The target was an NPC intracellular cholesterol transporter 2-like protein from the bootlace worm, Lineus longissimus. Its binding site combined largely hydrophobic strands with neighboring loops bearing aromatic residues, prolines and a few acidic side chains.

Target sequence: MKALIPVLLALVAFDSGMSTPFMDCGSQAGKVESVDIATPGGRQGFLVRGEKATLTVVFTSYSQSKTAVGILKGNVSVWVLFTLSNPDACTQGVTCPMSKGTRYTFKTSVNIYQEYPPIRVEFQLQLKDDNYKDIICVRFPSEIM

Starting design, a 63-residue minibinder: MLSDEEKFQILQERTLDERFAYRDKYRKGEITKEELEEFDEKIEKLFDAPLIAFLKKLAEKKQ

A model of the two together, with the target as the first chain:
Amino acid sequence: MKALIPVLLALVAFDSGMSTPFMDCGSQAGKVESVDIATPGGRQGFLVRGEKATLTVVFTSYSQSKTAVGILKGNVSVWVLFTLSNPDACTQGVTCPMSKGTRYTFKTSVNIYQEYPPIRVEFQLQLKDDNYKDIICVRFPSEIM
Amino acid sequence: MLSDEEKFQILQERTLDERFAYRDKYRKGEITKEELEEFDEKIEKLFDAPLIAFLKKLAEKKQ
């Protein structure tokens, strides 16, 4: 009597060691390719208080919007807004009006105040088009230390 | 009666709307770059202080 090992599709999925994980949250006219957030004294996704974090998002646009405005939220048991130093992507690496199928790098910053407590936060970045619709929506984890 | 959390979220939404409106004025040429930068600096000070206070309260409740 032999035990049969089920040969159900137990594929071992190997992640290739890509950058910080992120999730789509409702992109309607773009595809996010990468997200990076870091402070000078930290590493990707680990933010040192008292510093300005650089947020870099690489995405392909399918929109021809004349505007692209960023909104940063963080979940810390409730959703709260964080102030981007410059929310206008059209002055921060995105050429506006956008071209369909073009890859852009949106680079902005957010203050990680010394007075913040150490917390885990799930960030959400949206870029809004001319009609306040999401070009992209992306969520990614971070920790303020 | 609104909770402290609800009051804070209303403040955040009003401040966000005001920031977008002010940047739209800049795009239309109704204010200068210097006026926009002054507004942005004011917003960081006024908007971020309530956020700091809210996060501190939240951390105290969690230990």
């Amino acid at each position: 009597m032999k035990a049969l090992i089920p040969v159900l599709l137990a594929l071992v999925a190997f992640d290739s060691g890509m950058s910080t994980p992120f999730m789509d949250c409702g992109s309607q006219a773009g595809k996010v390719e990468s997200v990076d957030i870091a402070t000078p004294g930290g590493r990707q996704g680990f933010l040192v208080r008292g510093e300005k974090a650089t947020l870099t998002v690489v995405f392909t646009s399918y929109s021809q919007s004349k505007t692209a405005v960023g909104i940063l939220k963080g979940n810390v048991s409730v959703w709260v807004l964080f102030t981007l130093s410059n929310p206008d992507a059209c002055t921060q690496g995105v050429t506006c009006p956008m071209s369909k199928g073009t890859r852009y790098t949106f680079k902005t910053s957010v203050n990680i105040y010394q007075e913040y407590p150490p917390i885990r936060v799930e960030f959400q970045l949206q870029l809004k088009d001319d009609n306040y619709k999401d070009i992209i929506c992306v969520r990614f984890p971070s920790e303020i230390m | 009666m609104l909770s402290d959390e609800e009051k804070f979220q209303i403040l955040q939404e009003r401040t966000l709307d005001e920031r977008f409106a002010y940047r739209d004025k800049y795009r239309k040429g109704e204010i200068t770059k210097e006026e926009l930068e002054e507004f942005d600096e004011k917003i960081e000070k006024l908007f971020d202080a309530p956020l700091i206070a809210f996060l501190k309260k939240l951390a105290e409740k969690k230990q």

All complexes were modeled, so structures and binding outcomes alike were predictions, not measurements. Residues numbered up to 63 here belong to the binder, and higher numbers to the target. Initially, binder helix 1 lay across target V69, I71, V80 and L81, while helix 2 reached a hydrophobic patch around F82, Y116 and P117. Each variant was made from the running best and compared with it.

Changing L to I at position 51 and L to R at position 55 was predicted to diminish binding sharply. On helix 2, L51 had rested against target V80, F82 and Y116, and L55 against V76, F82, Y116, P117 and I119. The variant could not be placed reliably. A charge in such oily surroundings was a plausible cause, though the two substitutions were not separated.

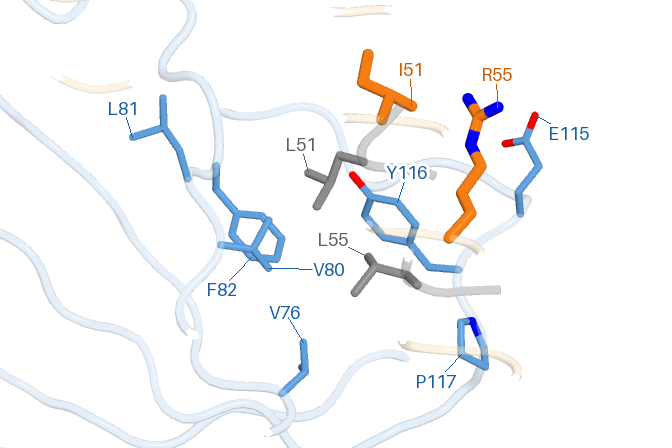
L to I at 51 and L to R at 55 near target V80, F82 and Y116, with old side chains gray, new ones orange and target residues blue. The close-ups each come from a single predicted structure, whose polar contacts are dashed; the text follows the consensus of the predictions, so the two can differ.

On helix 1, L to D at position 16 with R to L at position 23 was expected to reduce affinity. L16 had covered target I71 and L81, which the short, charged aspartate only grazed. Leucine at 23 reached V69 but gave up arginine's hydrogen bond to N86 and its contacts with P87 and D88.

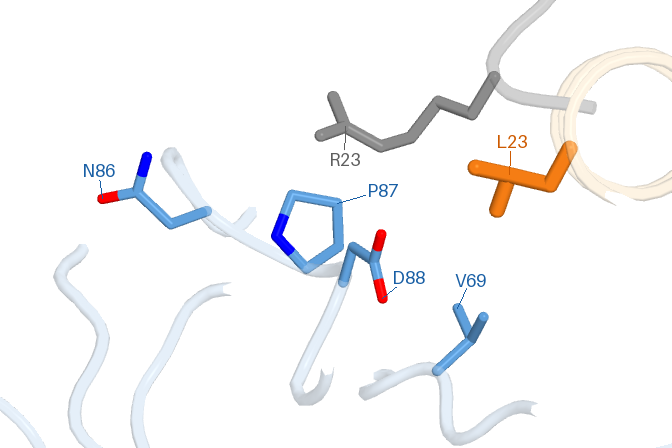
R to L at 23, with target V69, N86, P87 and D88.

Pairing L to I at position 51 with L to P at position 55 was predicted to diminish binding severely. No dependable binding arrangement emerged to replace the leucines' contacts around target F82 and Y116. Proline lacks the backbone hydrogen that a helix needs and may have distorted helix 2, although isoleucine could also have contributed.

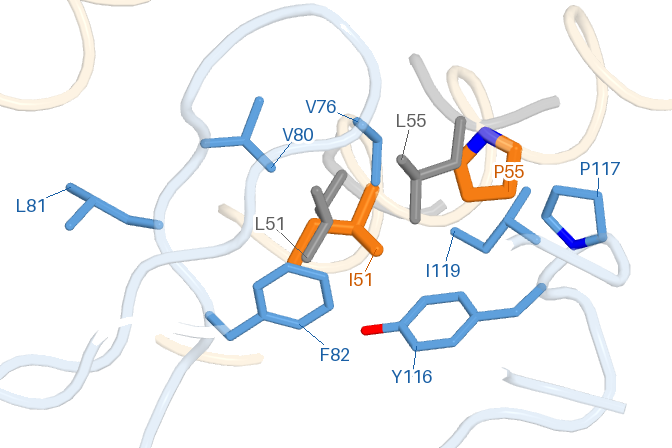
L to I at 51 and L to P at 55, laid onto the earlier pose beside target F82, Y116 and P117.

A single substitution, F to N at position 20, was expected to enhance affinity greatly, and this variant became the running best. Phenylalanine had touched target V69, I71 and Y132, whereas asparagine kept only Y132. Elsewhere, binder Q12 and R27 gained hydrogen bonds to the backbones of W79 and D130, respectively, while R19 lost one to L84. The smaller, polar residue may have let helix 1 settle more favorably, even with less packing of its own.

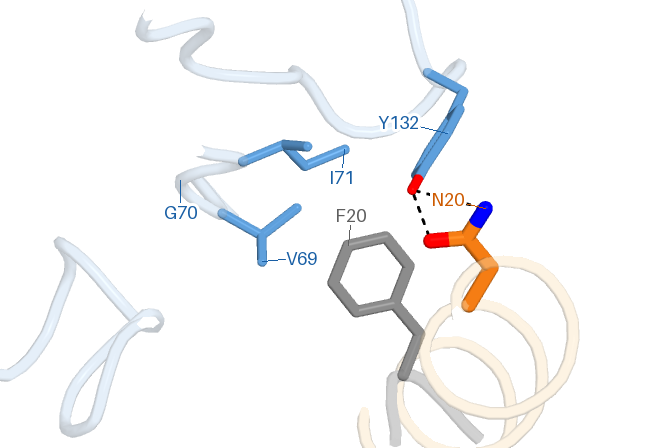
F to N at 20, with target V69, I71 and Y132.

With N20 carried forward, L to Q at position 16 and F to R at position 54 were predicted to diminish binding greatly. Position 16 left target I71 for P87, and position 54 kept V80 but lost V78. The binder shifted, with F8 and Q12 coming away from V80. Both substitutions put polar groups where nonpolar side chains had met nonpolar surface, a likely mismatch.

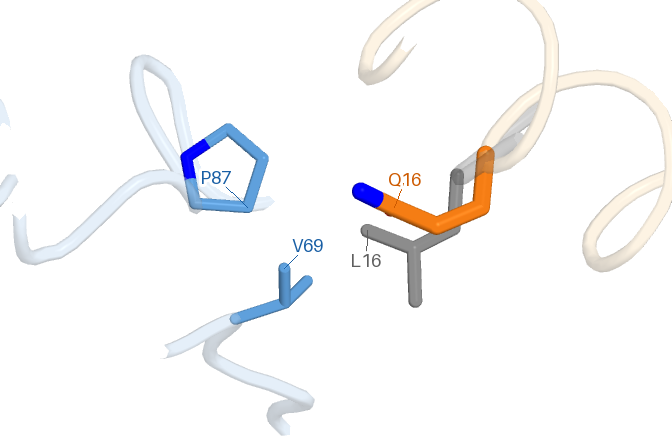
L to Q at 16 near target V69 and P87, with the old binder laid onto the new pose.

The combination of D to Y at position 40 and E to K at position 44 was expected to enhance affinity and became the running best. Tyrosine lay against target P87, as aspartate had. Lysine stayed on T83 but lacked glutamate's hydrogen bonds to S85 and N111, while binder R23 gained bonds to T67 and the D129 backbone. An aromatic ring often suits proline's surface, but neither substitution could be credited alone.

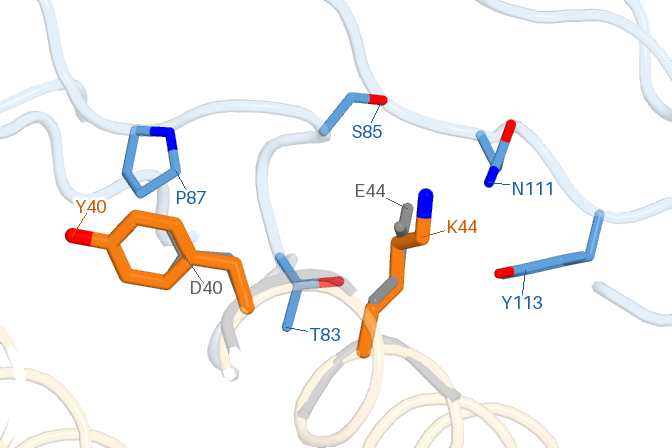
D to Y at 40 and E to K at 44, with target T83, S85, P87 and N111.

Next came R to L at position 23 and F to H at position 47, together predicted to diminish binding. Leucine preserved contact with target V69 but could not make arginine's hydrogen bonds to T67 and D129. Histidine retained phenylalanine's contacts with L81 and T83 and added a bond to the L81 backbone, apparently too little compensation.

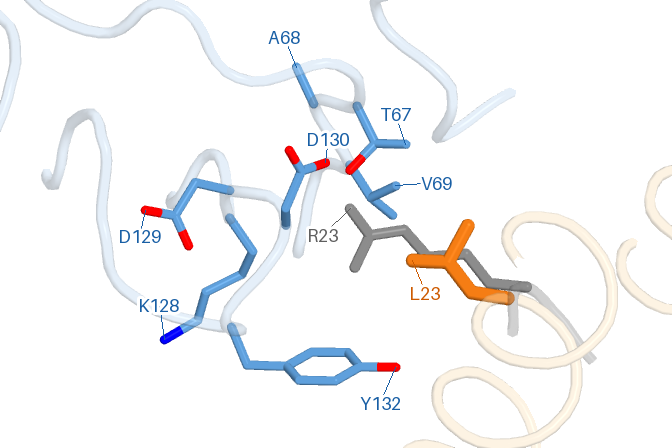
R to L at 23, with target T67, V69 and D129.

A variant with Q to E at position 9 and L to I at position 55 was expected to reduce affinity sharply. Q9 had merely brushed target V78 and W79, and glutamate made no lasting contact. Isoleucine held F82, Y116 and P117 but lost I119, and binder Q12 and R27 lost their bonds to W79 and D130. Branching nearer the backbone may have spoiled the fit at 55, though the new charge at 9 could also have mattered.

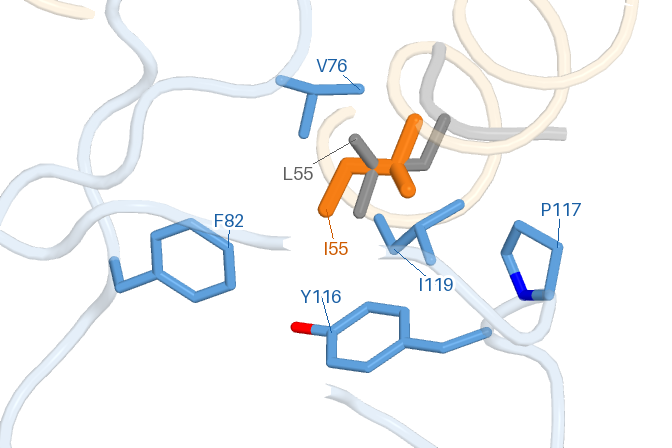
L to I at 55, with target F82, Y116, P117 and I119.

Changing L to F at position 51 and A to V at position 59 was predicted to diminish binding greatly. Both positions kept their target partners: V80, F82 and Y116 for 51, and P117 for 59. On helix 1, however, Q12 lost its bond to W79, T15 left L81 and L16 left I71. Extra bulk on one helix may have disturbed the seating of the other.

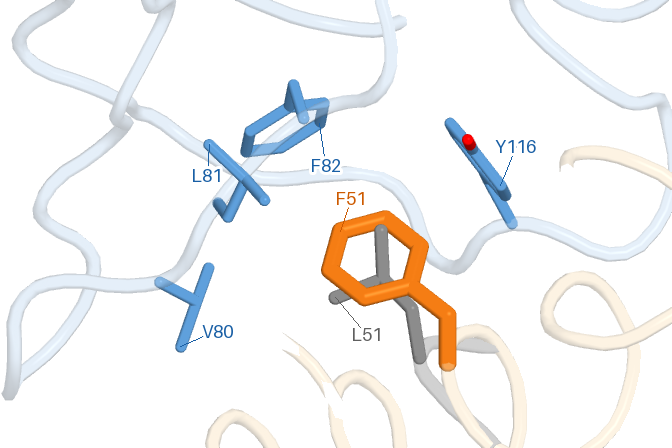
L to F at 51, with target V80, F82 and Y116.

Reverting N to F at position 20 while changing F to Y at position 47 was expected to reduce affinity. F20 extended beyond target Y132 to V69, I71 and K128, and Y47 added a bond to the L81 backbone while keeping its packing. Yet Q12 lost its bond to W79, and R23 its bond to D129. This fitted the earlier suggestion that a large ring at 20 hindered hydrogen bonding elsewhere on the helix.

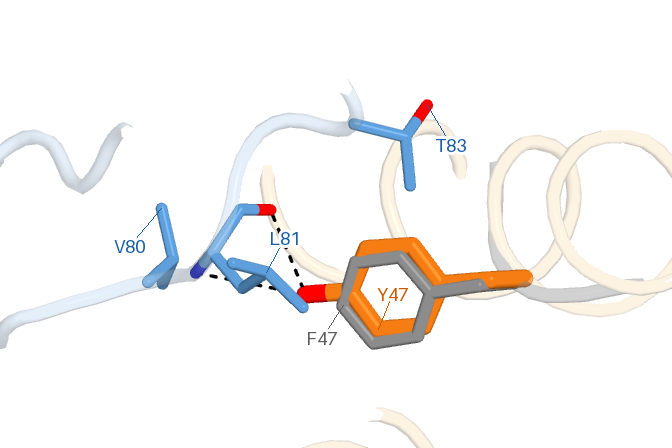
F to Y at 47, with target V80, L81 and T83.

Together, R to G at position 19 and R to L at position 23 were predicted to diminish binding. Glycine forfeited a hydrogen bond to the target G70 backbone and contact with P87. Leucine touched V69 and D88 but lost the bonds to T67 and D129. These losses suggested that this region suited long hydrogen-bond donors, although glycine may also have loosened the helix.

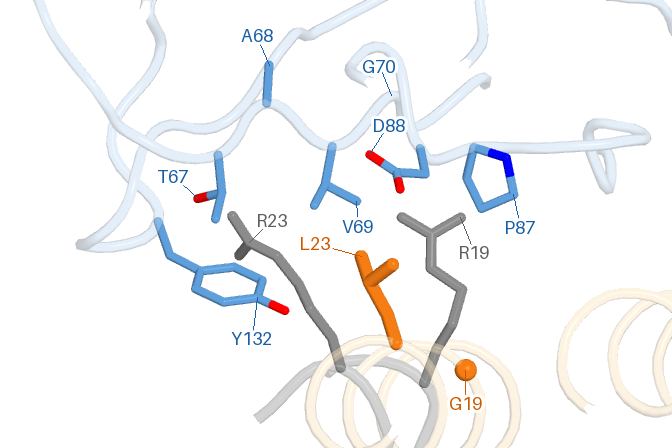
R to G at 19 and R to L at 23, with target T67, V69, G70 and P87.

On its own, R to H at position 23 was expected to leave affinity essentially unchanged, and the running best stayed. Histidine lay against target V69 and D88 without arginine's hydrogen bonds, while binder N20 gained a bond to Y132 and R27 exchanged its bond to D130 for one to T67. Arginine therefore seemed replaceable, perhaps because polar neighbors could compensate.

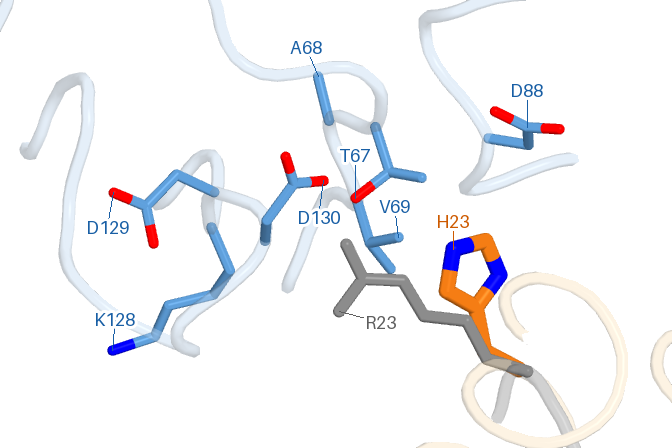
R to H at 23, with target T67, V69, D88 and D129.

The lone substitution of L to E at position 55 was predicted to diminish binding severely. Leucine had nestled among target F82, Y116, P117 and I119, and with glutamate no trustworthy complex was obtained. Here the effect belonged to one position. Burying a carboxylate in a hydrophobic patch, near the target's acidic E115, was probably costly.

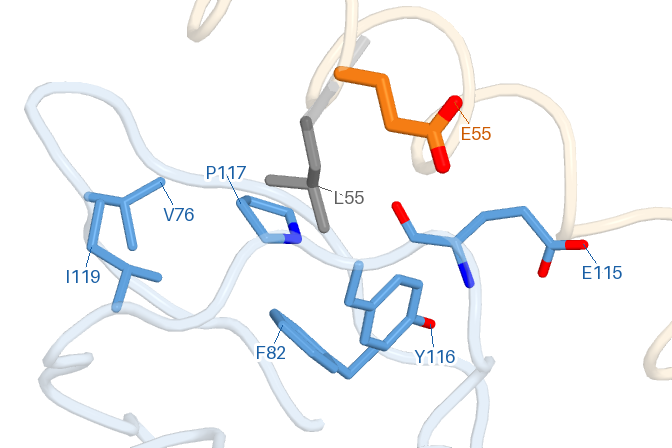
L to E at 55, with target F82, E115, Y116 and I119.

Combining N to V at position 20 with F to S at position 54 was expected to reduce affinity greatly. N20 had touched target Y132, and F54 had covered V78 and V80. The variant's placement was too uncertain to assign new contacts. Small, polar serine probably could not cover those valines, although a cost at 20 remained possible.

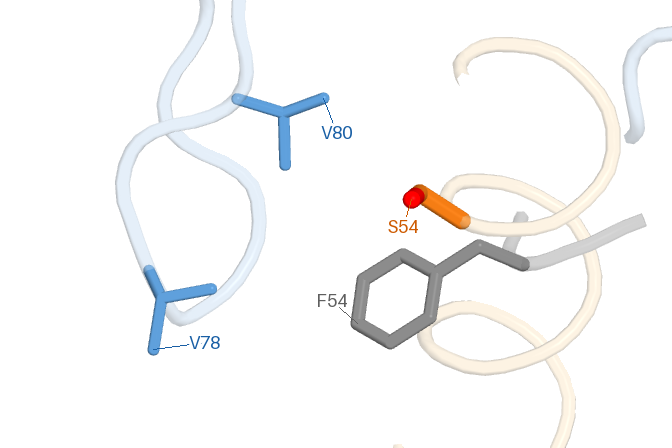
F to S at 54, with target V78 and V80.

Near the start of helix 1, E to K at position 5 and F to Y at position 8 were predicted to diminish binding sharply. Lysine lost glutamate's contact with target V78. Tyrosine kept V80 and added L81, but binder Q12 lost its V80 contact and its bonds to the W79 and L81 backbones. The added hydroxyl may have crowded Q12, though the charge reversal was not ruled out.

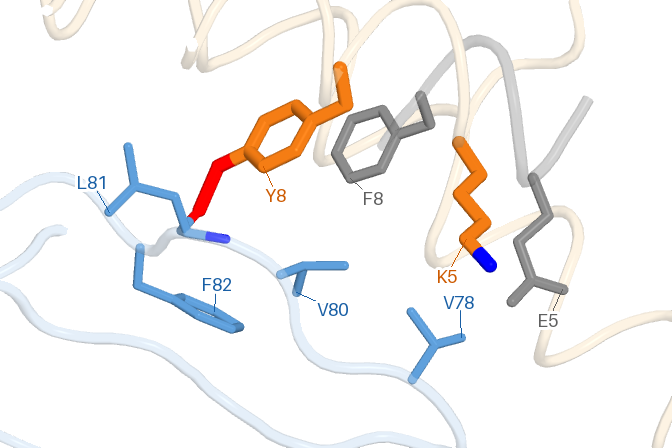
E to K at 5 and F to Y at 8, with target V78, V80 and L81.

Changing Q to S at position 12 and A to V at position 59 was predicted to boost binding, giving a new running best. Serine lost the bond to target W79 but kept the L81 backbone bond and the packing against V80 and L81. Valine reached I119 as well as P117, and binder E13 gained a salt bridge with K73. The W79 bond thus appeared dispensable. Valine's presence here also pointed toward F51 as the likelier problem in their earlier pairing.

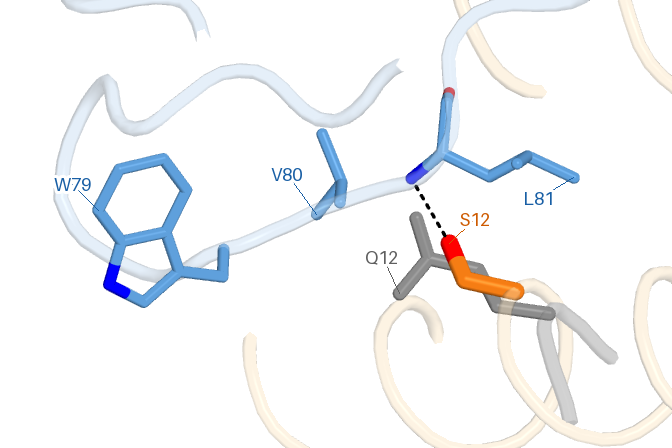
Q to S at 12, with target W79, V80 and L81.

That variant was the best overall. Its accumulated substitutions, which placed S12, N20, Y40, K44 and V59 in the binder, were together expected to enhance affinity greatly over the start, and its interface was modeled with confidence.

Final design: MLSDEEKFQILSERTLDERNAYRDKYRKGEITKEELEEFYEKIKKLFDAPLIAFLKKLVEKKQ

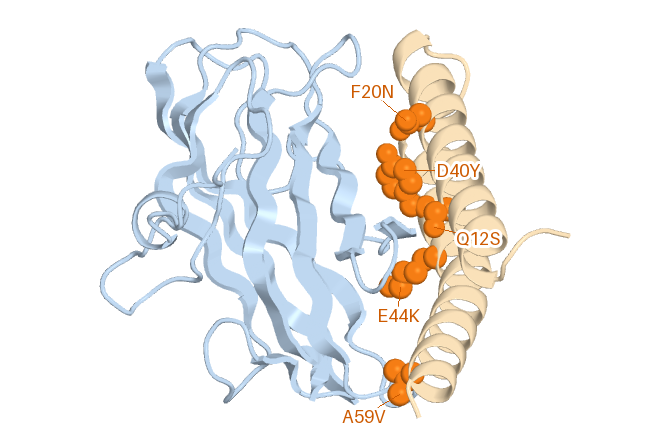
The final complex, with the target pale blue, the binder pale orange and side chains that differ from the start as orange spheres.

Against this target, the predictions favored a closely fitted hydrophobic face on helix 2: leucines at 51 and 55 for the patch around target F82, Y116 and P117, phenylalanine at 54 against V80, and a small nonpolar residue at 59. Binder D48, never varied, bordered this face with hydrogen bonds to T83 and Y113. Tyrosine at 40 and lysine at 44 were favored as a pair.

On helix 1, they favored phenylalanine at 8 against target V80, a side chain at 12 able to hydrogen-bond to the L81 backbone, leucine at 16 against I71, and compact, polar asparagine at 20 beside Y132. Polar residues at 19, 23 and 27 suited the region around G70, T67 and D130, with histidine comparable to arginine at 23.

The clearest things to avoid were glutamate at 55 and phenylalanine at 20. Paired substitutions also argued, less directly, against reshaping 51 or 55, making 16 or 54 polar, placing leucine at 23, or combining lysine at 5 with tyrosine at 8. The predictions favored side chains that let both helices sit well together over those that merely added local contact.